# A minibinder on the helical surface of Segregation and condensation protein B

Target, bacterial Segregation and condensation protein B: MTGSEIHGPAPEAAAPGPASADGPPDGAAPRGADLQSVVESLLFVAASPTPLARLAQVTGATEDAVNEALEQIAASYGLAGRGLRLLHKGDRVYLTTAPESSAFIEKFLGLDLSSKLSTAALETLAVIAYRQPLTRGDIETIRGVNCDGVLRTLIARELVEPVGRLEQPGRPFLYGTTLQFLHYFGLDSLERLPPLPADRDAGAPPPTT

Starting binder: GKEEYEEARKELEKLIKEIEKKMDDDDDDDDNLKKRPYAHLLLFKLAALLAWLETGLITAEEAKEMAKEYVEDYKKQ

The two are predicted to dock like this:
């Protein structure tokens, strides 16, 4: 003798679409796993790093909720065997490939594996990687030399890009490292760079302070 | 001092050149192709030490010790 169900007899499949598929609007932004899926889809189609605020605007979610969704997406990509990663560049986010794939991607895309950067270019690149964002004047001050040639080389190789402008007269460009920088060195994030010795550089990037 | 700084800088530059030469020799060896991302990163890390040594953010001793660690880590790959 099987008993009857409680709450059980809601059995029709009459058109159980998405929450917002019929009639009155729900008015609620997607949340939890639905928000993760939407945000991931938006990042997949994005052509460039996407502001956090833009993701919130499009989804109707709060920036805090979008941040939580991004953390879950990044955690899911950290599992062994996944080929994708989520990168943050300032207030922007970008979908990219795993650093373990870099040599294969270079071969697949026909990149010149024998091309090398000069020591001077690598030194300048290191200054940018650790101090970004910074202007050309900032780079030259730290390096103590003119950097026009090496900076042009780094930009042409797509290892460095403008990432904004300083808000002062002249509005000079601010520079930072690119997605190609991470691919070239096989890094999955800038946090994988070795830290400077403790207490040596008050100007270190602030994302953890 | 200045003499220790110059010695450390020259040692790092020599190490970078040795690694670049080894990478060129290894390009024709399939067993070593999978090490290319680690070799590029090692070169970047050593160049960063040069930059920080020049600015005074690290000492000559620190630069030498960090370079040893980076090379040892690379060899474990």
């Amino acid at each position: 003798m099987t008993g009857s169900e409680i709450h059980g007899p809601a059995p029709e499949a009459a058109a159980p679409g998405p929450a917002s598929a019929d009639g009155p609007p729900d008015g609620a932004a997607p949340r939890g796993a639905d928000l993760q899926s939407v945000v991931e889809s938006l990042l997949f189609v994005a052509a460039s790093p996407t502001p956090l605020a833009r993701l919130a605007q499009v989804t109707g979610a709060t920036e805090d909720a979008v941040n939580e969704a991004l953390e879950q997406i990044a955690a899911s990509y950290g599992l062994a065997g996944r080929g994708l990663r989520l990168l943050h560049k300032g207030d922007r986010v970008y979908l990219t490939t795993a650093p373990e794939s870099s040599a294969f991607i270079e071969k697949f895309l026909g990149l010149d594996l024998s091309s090398k950067l000069s020591t001077a270019a690598l030194e300048t690149l290191a200054v940018i990687a650790y101090r970004q964002p910074l202007t050309r004047g900032d780079i030259e001050t730290i390096r103590g030399v003119n950097c026009d040639g090496v900076l042009r080389t780094l930009i042409a190789r797509e290892l460095v890009e403008p990432v904004g402008r300083l808000e002062q007269p002249g509005r000079p460009f601010l520079y930072g490292t690119t997605l190609q920088f991470l691919h070239y060195f096989g890094l999955d994030s800038l946090e994988r760079l070795p830290p400077l010795p403790a207490d040596r550089d008050a100007g270190a990037p602030p994302p953890t302070t | 001092g200045k003499e220790e700084y110059e010695e450390a800088r020259k040692e790092l530059e020599k190490l970078i050149k040795e690694i670049e030469k080894k990478m060129d020799d290894d390009d024709d060896d399939d067993d070593n192709l999978k090490k290319r991302p680690y070799a590029h990163l090692l070169l970047f890390k050593l160049a960063a030490l040069l930059a920080w040594l020049e600015t005074g953010l690290i000492t000559a001793e620190e630069a030498k010790e960090m370079a040893k660690e980076y090379v040892e880590d690379y060899k474990k790959q």

The binder's second helix lay across a largely hydrophobic target surface, with binder Phe44 among Leu125, Ala126, Ala129, Tyr130, Phe181, Phe185 and Leu193. Lys116, Glu123 and Arg143 lined the site, and the target loop carrying Pro194 and Pro197 met the binder's third helix. Residues numbered up to 77 are the binder's here, and higher numbers are the target's.

All structures and outcomes reflect a model's predictions, not laboratory measurements. Each trial edited the reference, the best design up to that point.

## The second helix and its flanks

In trial 1, Arg36Glu + Trp52Leu was likely a major setback. Binder Arg36 had only grazed target Ser114, whereas Trp52 had rested against Val127, Tyr130, Arg131 and Leu196. The variant could not be placed reliably. Leucine may be too small to span the surface that the indole covered, though this trial alone could not separate the edits.

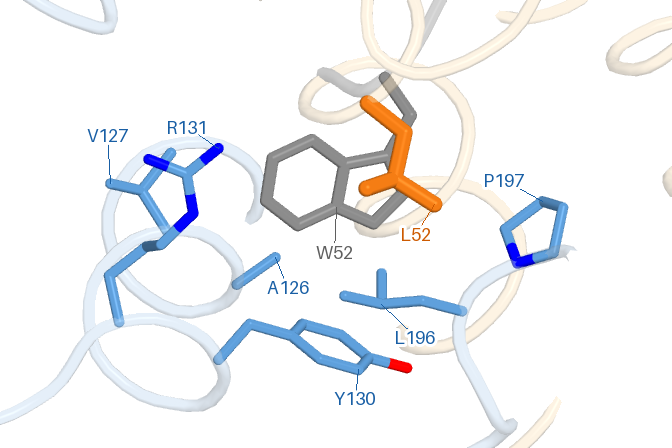
Trp52Leu near target Val127, Tyr130, Arg131 and Leu196, with the old side chain gray, the new one orange and target residues blue. Dashes in these pictures mark polar contacts in a single prediction; the discussion ignores those that don't recur across predictions.

Trial 2, Leu33Phe + Leu50Pro, was predicted to bind far worse than the reference. Position 33 traded a faint contact with target Lys107 for packing against Ala103 and Phe104, and position 50 still touched Glu123. However, proline disrupts helical hydrogen bonding, and binder Arg9 and Glu13 now approached like charges on target Arg143 and Glu123. Either problem could have outweighed the new packing.

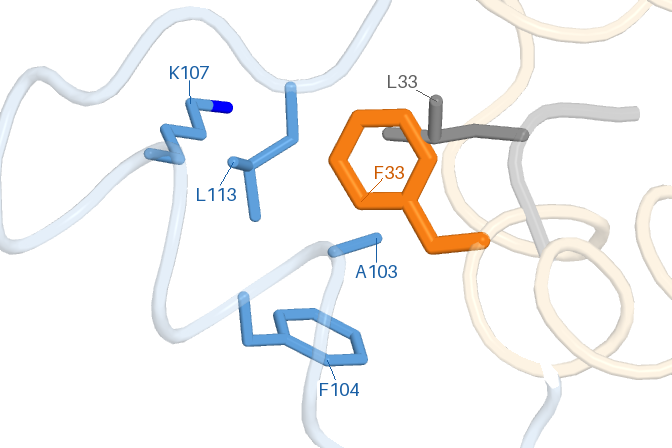
Leu33Phe beside target Ala103, Phe104 and Lys107.

With Arg36Glu + Leu43Val in trial 3, the modelled hold on the target was neither firmer nor looser. Glu36 had no lasting partner, and Val43 brushed target Leu122 as leucine had. Binder Phe44 lost Tyr130 and Ala47 lost Glu123, at little apparent cost. The tolerance of Arg36Glu here pointed to Trp52Leu as the likelier liability in trial 1.

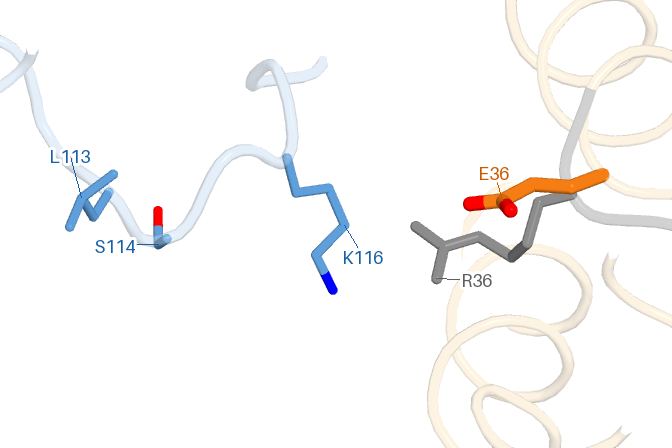
Arg36Glu near target Leu113, Ser114 and Lys116.

In trial 4, Leu33Val + Ala47Ile was strongly detrimental to predicted binding, leaving no dependable docked structure. Leu33 had been peripheral, but Ala47 had sat directly against target Leu122 and Glu123. A branched side chain there may have pushed the helices apart, although neither edit was tested alone.

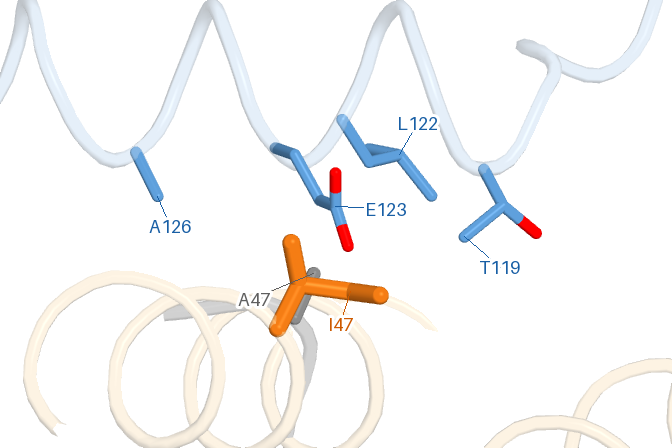
Ala47Ile facing target Thr119, Leu122, Glu123 and Ala126.

Leu43Tyr + Leu50Asp + Glu62Arg, trial 5, was likely a severe setback, and its placement was uncertain. Binder Leu43 and Glu62 had only skimmed target Leu122 and Pro197, respectively, while Leu50 had leaned on Glu123. Aspartate could repel that glutamate, tyrosine could crowd Leu122, and arginine could repel nearby target Arg200.

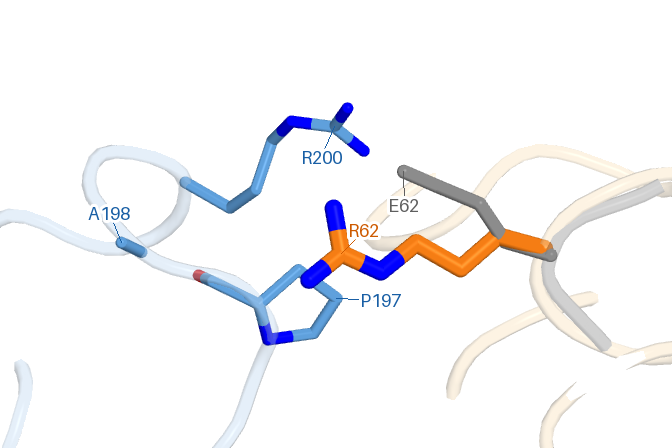
Glu62Arg near target Pro197, Ala198 and Arg200, with the variant laid onto the earlier design's pose.

Versus the reference, Met23Leu + Pro37Leu + His40Asp in trial 6 was expected to bind much worse. Position 23 lost its light touch on target Lys116, and position 37 shifted from the edge of Phe185 and Gly186 onto Pro99. Asp40 kept Phe185 but lost histidine's contact with Tyr184. A carboxylate beside these aromatic rings may have been costly to desolvate.

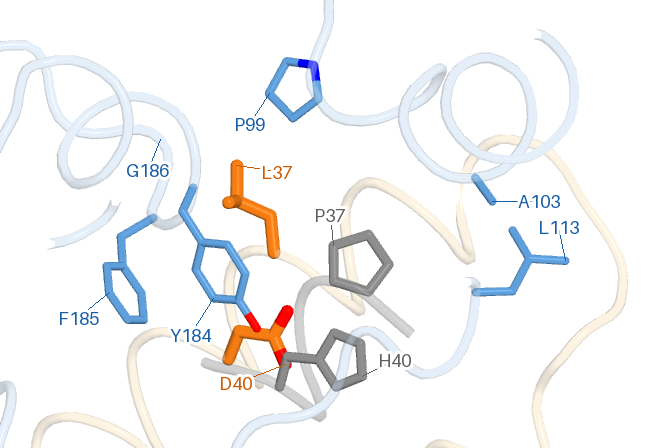
Pro37Leu and His40Asp with target Pro99, Tyr184, Phe185 and Gly186.

## Around Phe185 and Lys116

Judged against the reference, Leu41Phe + Leu57Ile in trial 7 had a firmer predicted hold. Leu41 had packed against target Leu187, and the phenyl ring reached Phe185 and Leu193 as well. Ile57 stayed marginal, brushing Pro197 in addition to Arg131, and binder Asp30 gained a contact with Phe104. Fuller coverage of the hydrophobic patch seemed the best explanation, though the edits were not separated. Both were carried forward in the new reference.

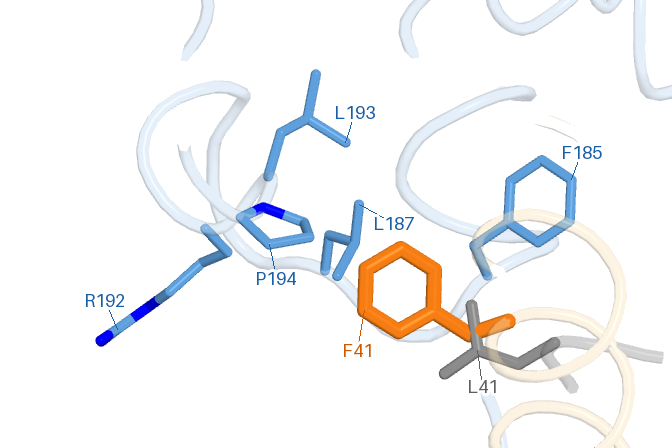
Leu41Phe beside target Phe185, Leu187 and Leu193.

As for binding, Glu20Ala + Phe44Ile in trial 8 was predicted to be highly detrimental, and no convincing complex emerged. Glu20 had lain against target Lys116, while Phe44 had filled the central pocket, now including Leu122. Isoleucine is hydrophobic but probably lacks the ring's reach. Removing an acid near the lysine may also have contributed.

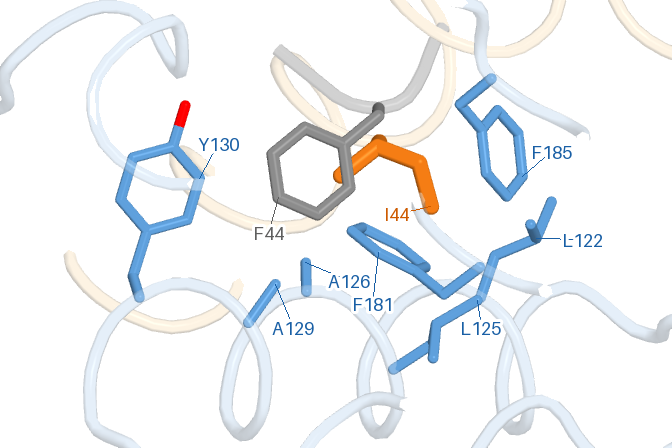
Phe44Ile among target Leu122, Leu125, Tyr130, Phe181 and Phe185.

Trial 9, Asp24Pro + Asp30Arg + Lys45Gly, was likely a large step backward. Position 24 lost its salt bridge to target Lys116, position 30 left Phe104, and Gly45 hardly reached Pro194, where lysine had packed. Elsewhere, binder Arg36 lost Ala103, Phe44 lost Leu122, and His40 lost a hydrogen bond to Tyr184. Proline and glycine may also have destabilized their helices.

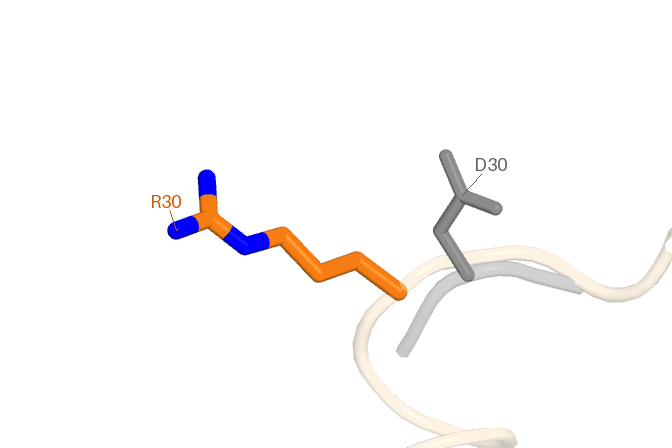
Asp30Arg, with the old binder laid onto the new pose and no target residue close enough to draw.

His40Ala + Thr55Ser, trial 10, was predicted to bind about as well as the reference, which was retained. Histidine had contacted target Ser115, Lys116, Tyr184 and Phe185, but alanine kept only Phe185. Ser55 still met Ile142, and binder Trp52 picked up Ala126. The histidine's hydrogen bond thus appeared dispensable, so any harm from Asp40 in trial 6 more plausibly came from its charge or poor helix propensity.

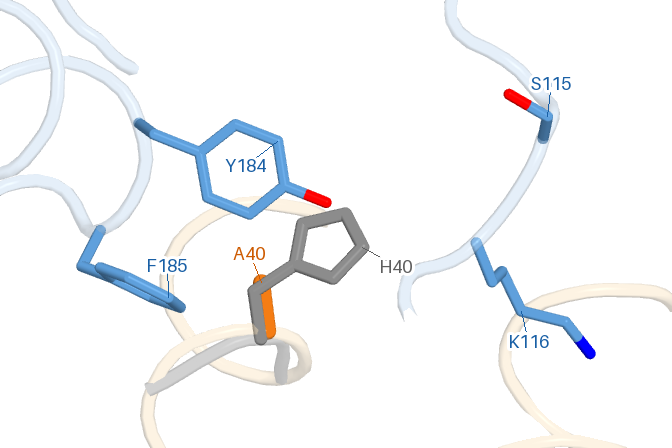
His40Ala beside target Ser115, Lys116, Tyr184 and Phe185.

## Between Ala126 and Pro194

In trial 11, Leu43Asn + Ala48Lys + Tyr70Ile had a far looser predicted hold, with no trustworthy binding mode. Leu43 and Ala48 had lightly touched target Leu122 and Ala126, respectively, and Tyr70 had covered Pro194. The edits brought polar groups toward a greasy surface and removed an aromatic partner for the proline, and any of these changes could have mattered.

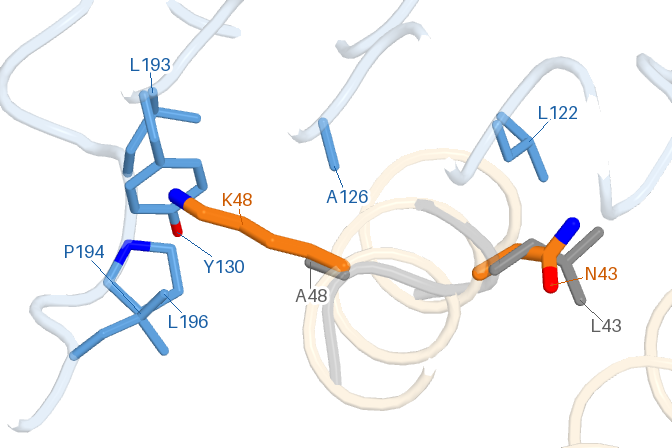
Ala48Lys and Leu43Asn near target Leu122, Ala126 and Tyr130, with the variant laid onto the earlier design's pose.

Phe41Ile + Lys45Met + Ala48Gly in trial 12 was detrimental to modelled binding. Ile41 kept target Phe185 and Leu187 but fell short of Leu193, consistent with a benefit from the ring. Met45 preserved the Pro194 contact, and Gly48 still grazed Ala126, though glycine may have weakened the helix. Binder Trp52 gained Ala126, while the Asp30 contact and His40's bond to Tyr184 disappeared.

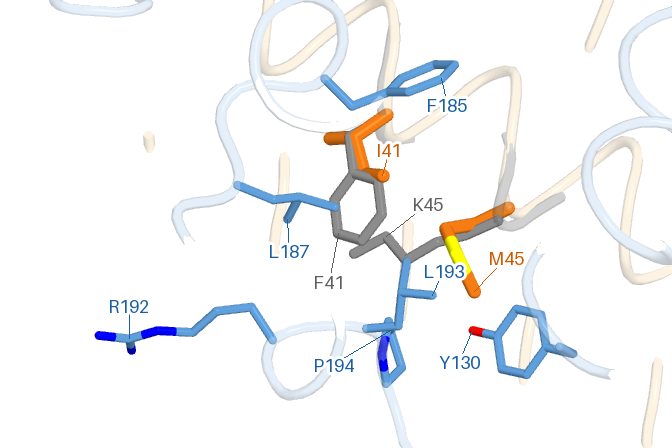
Phe41Ile and Lys45Met with target Phe185, Leu187, Leu193 and Pro194.

Asp24Ser + Lys45Arg + Ala48Lys, trial 13, was likely a major setback. Serine removed the charge that had paired with target Lys116, and arginine altered the residue lying on Pro194. As in the other variant containing Lys48, the model could not settle on a complex. This suggested, without isolating the edit, that a long charged chain fits poorly by Ala126.

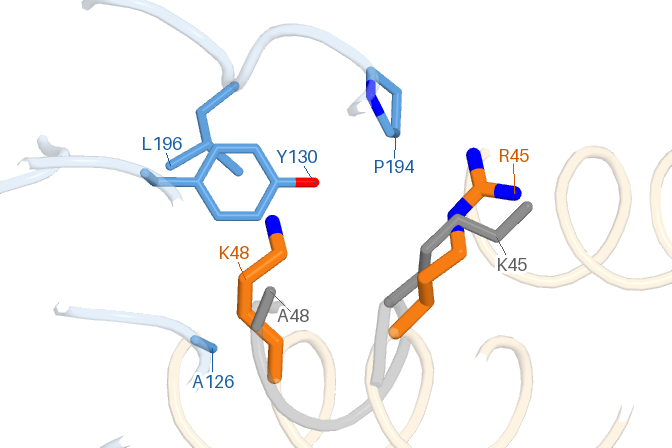
Ala48Lys and Lys45Arg near target Ala126, Tyr130, Pro194 and Leu196.

## The edges of the site

Versus the reference, Pro37Ala + Trp52Tyr in trial 14 was expected to bind worse. Position 37 left target Pro99 and only skirted Tyr184, Phe185 and Gly186. Tyr52 kept Leu196 and hydrogen-bonded to Arg131, but gave up Val127 and Tyr130. Binder Arg36 also lost Ala103 and a salt bridge to Glu106, and Tyr38 lost its hydrogen bond to Glu100. As with leucine, the smaller residue at 52 seemed a poor substitute for tryptophan.

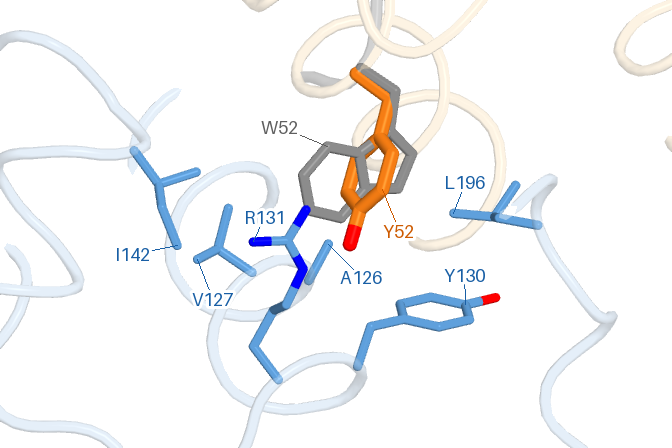
Trp52Tyr among target Val127, Tyr130, Arg131 and Leu196.

Asp26Gln + Asp29Ser + Ala51Val in trial 15 gave a firmer computed hold. Ala51 had just reached target Glu123 and Val127, whereas valine packed against Glu123. Binder Leu50 lost that contact, and Arg36 lost Ala103 and Glu106. Valine may have filled a small gap. Positions 26 and 29 had no persistent target partner before or after, so contacts could not explain any contribution from them. All three edits entered the new reference.

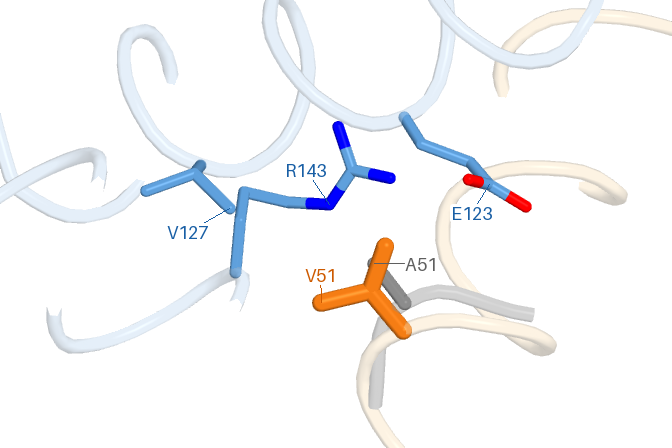
Ala51Val beside target Glu123, Val127 and Arg143.

For predicted binding, Asp30Glu + Glu62Thr in trial 16 was neutral, and the edits were not kept. Glu30 touched target Phe104 more lightly than aspartate had. Thr62 gave up a salt bridge to Arg200 for a glancing contact with Asp201, and binder Ile57 also lost Arg200. These outer contacts apparently contributed little.

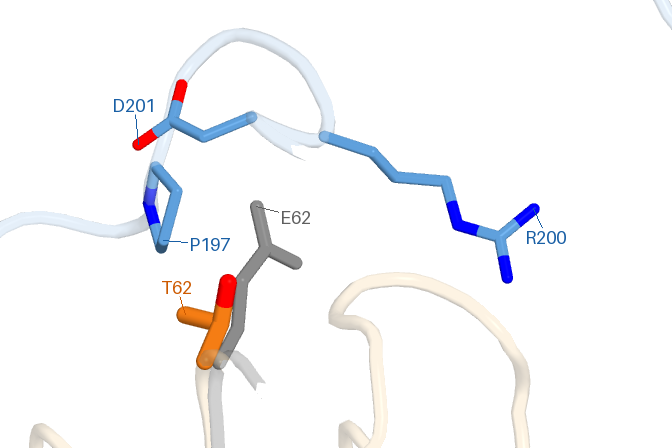
Glu62Thr near target Pro197, Arg200 and Asp201.

## The complete interface

The best design came from trial 15 and carried Asp26Gln + Asp29Ser + Leu41Phe + Ala51Val + Leu57Ile. It had a confidently modelled interface and was predicted to bind better than the starting design.

Final binder: GKEEYEEARKELEKLIKEIEKKMDDQDDSDDNLKKRPYAHFLLFKLAALLVWLETGIITAEEAKEMAKEYVEDYKKQ

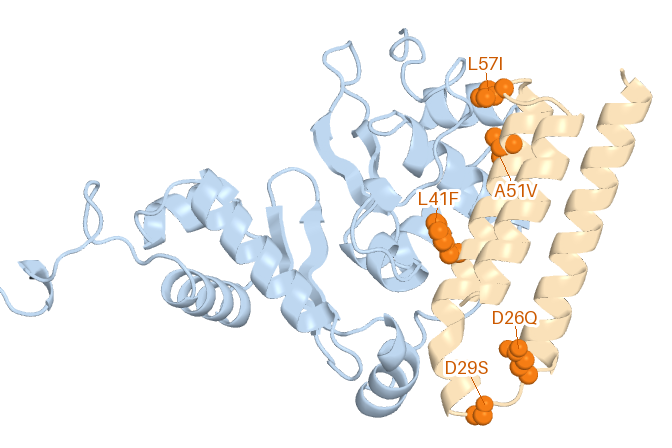
The final complex, with the target pale blue, the binder pale orange and side chains that differ from the start as orange spheres.

Although every trial combined edits, the predictions favored a consistent picture. Large aromatics on the binder's second helix carried the interface: Phe44 in the central pocket, Phe41 across target Phe185, Leu187 and Leu193, and Trp52 against Tyr130 and Leu196. Between them, the models preferred alanine at 47 and 48 and accommodated valine at 51. The best design also retained Asp24 opposite target Lys116, and Lys45 and Tyr70 against Pro194. Positions 36, 55 and 62 appeared more forgiving, and 40 accepted alanine.

The predictions argued against shrinking the three aromatic anchors, adding bulk at 47 or 48, placing acids at 40 or 50, and introducing proline or glycine into the contacting helices.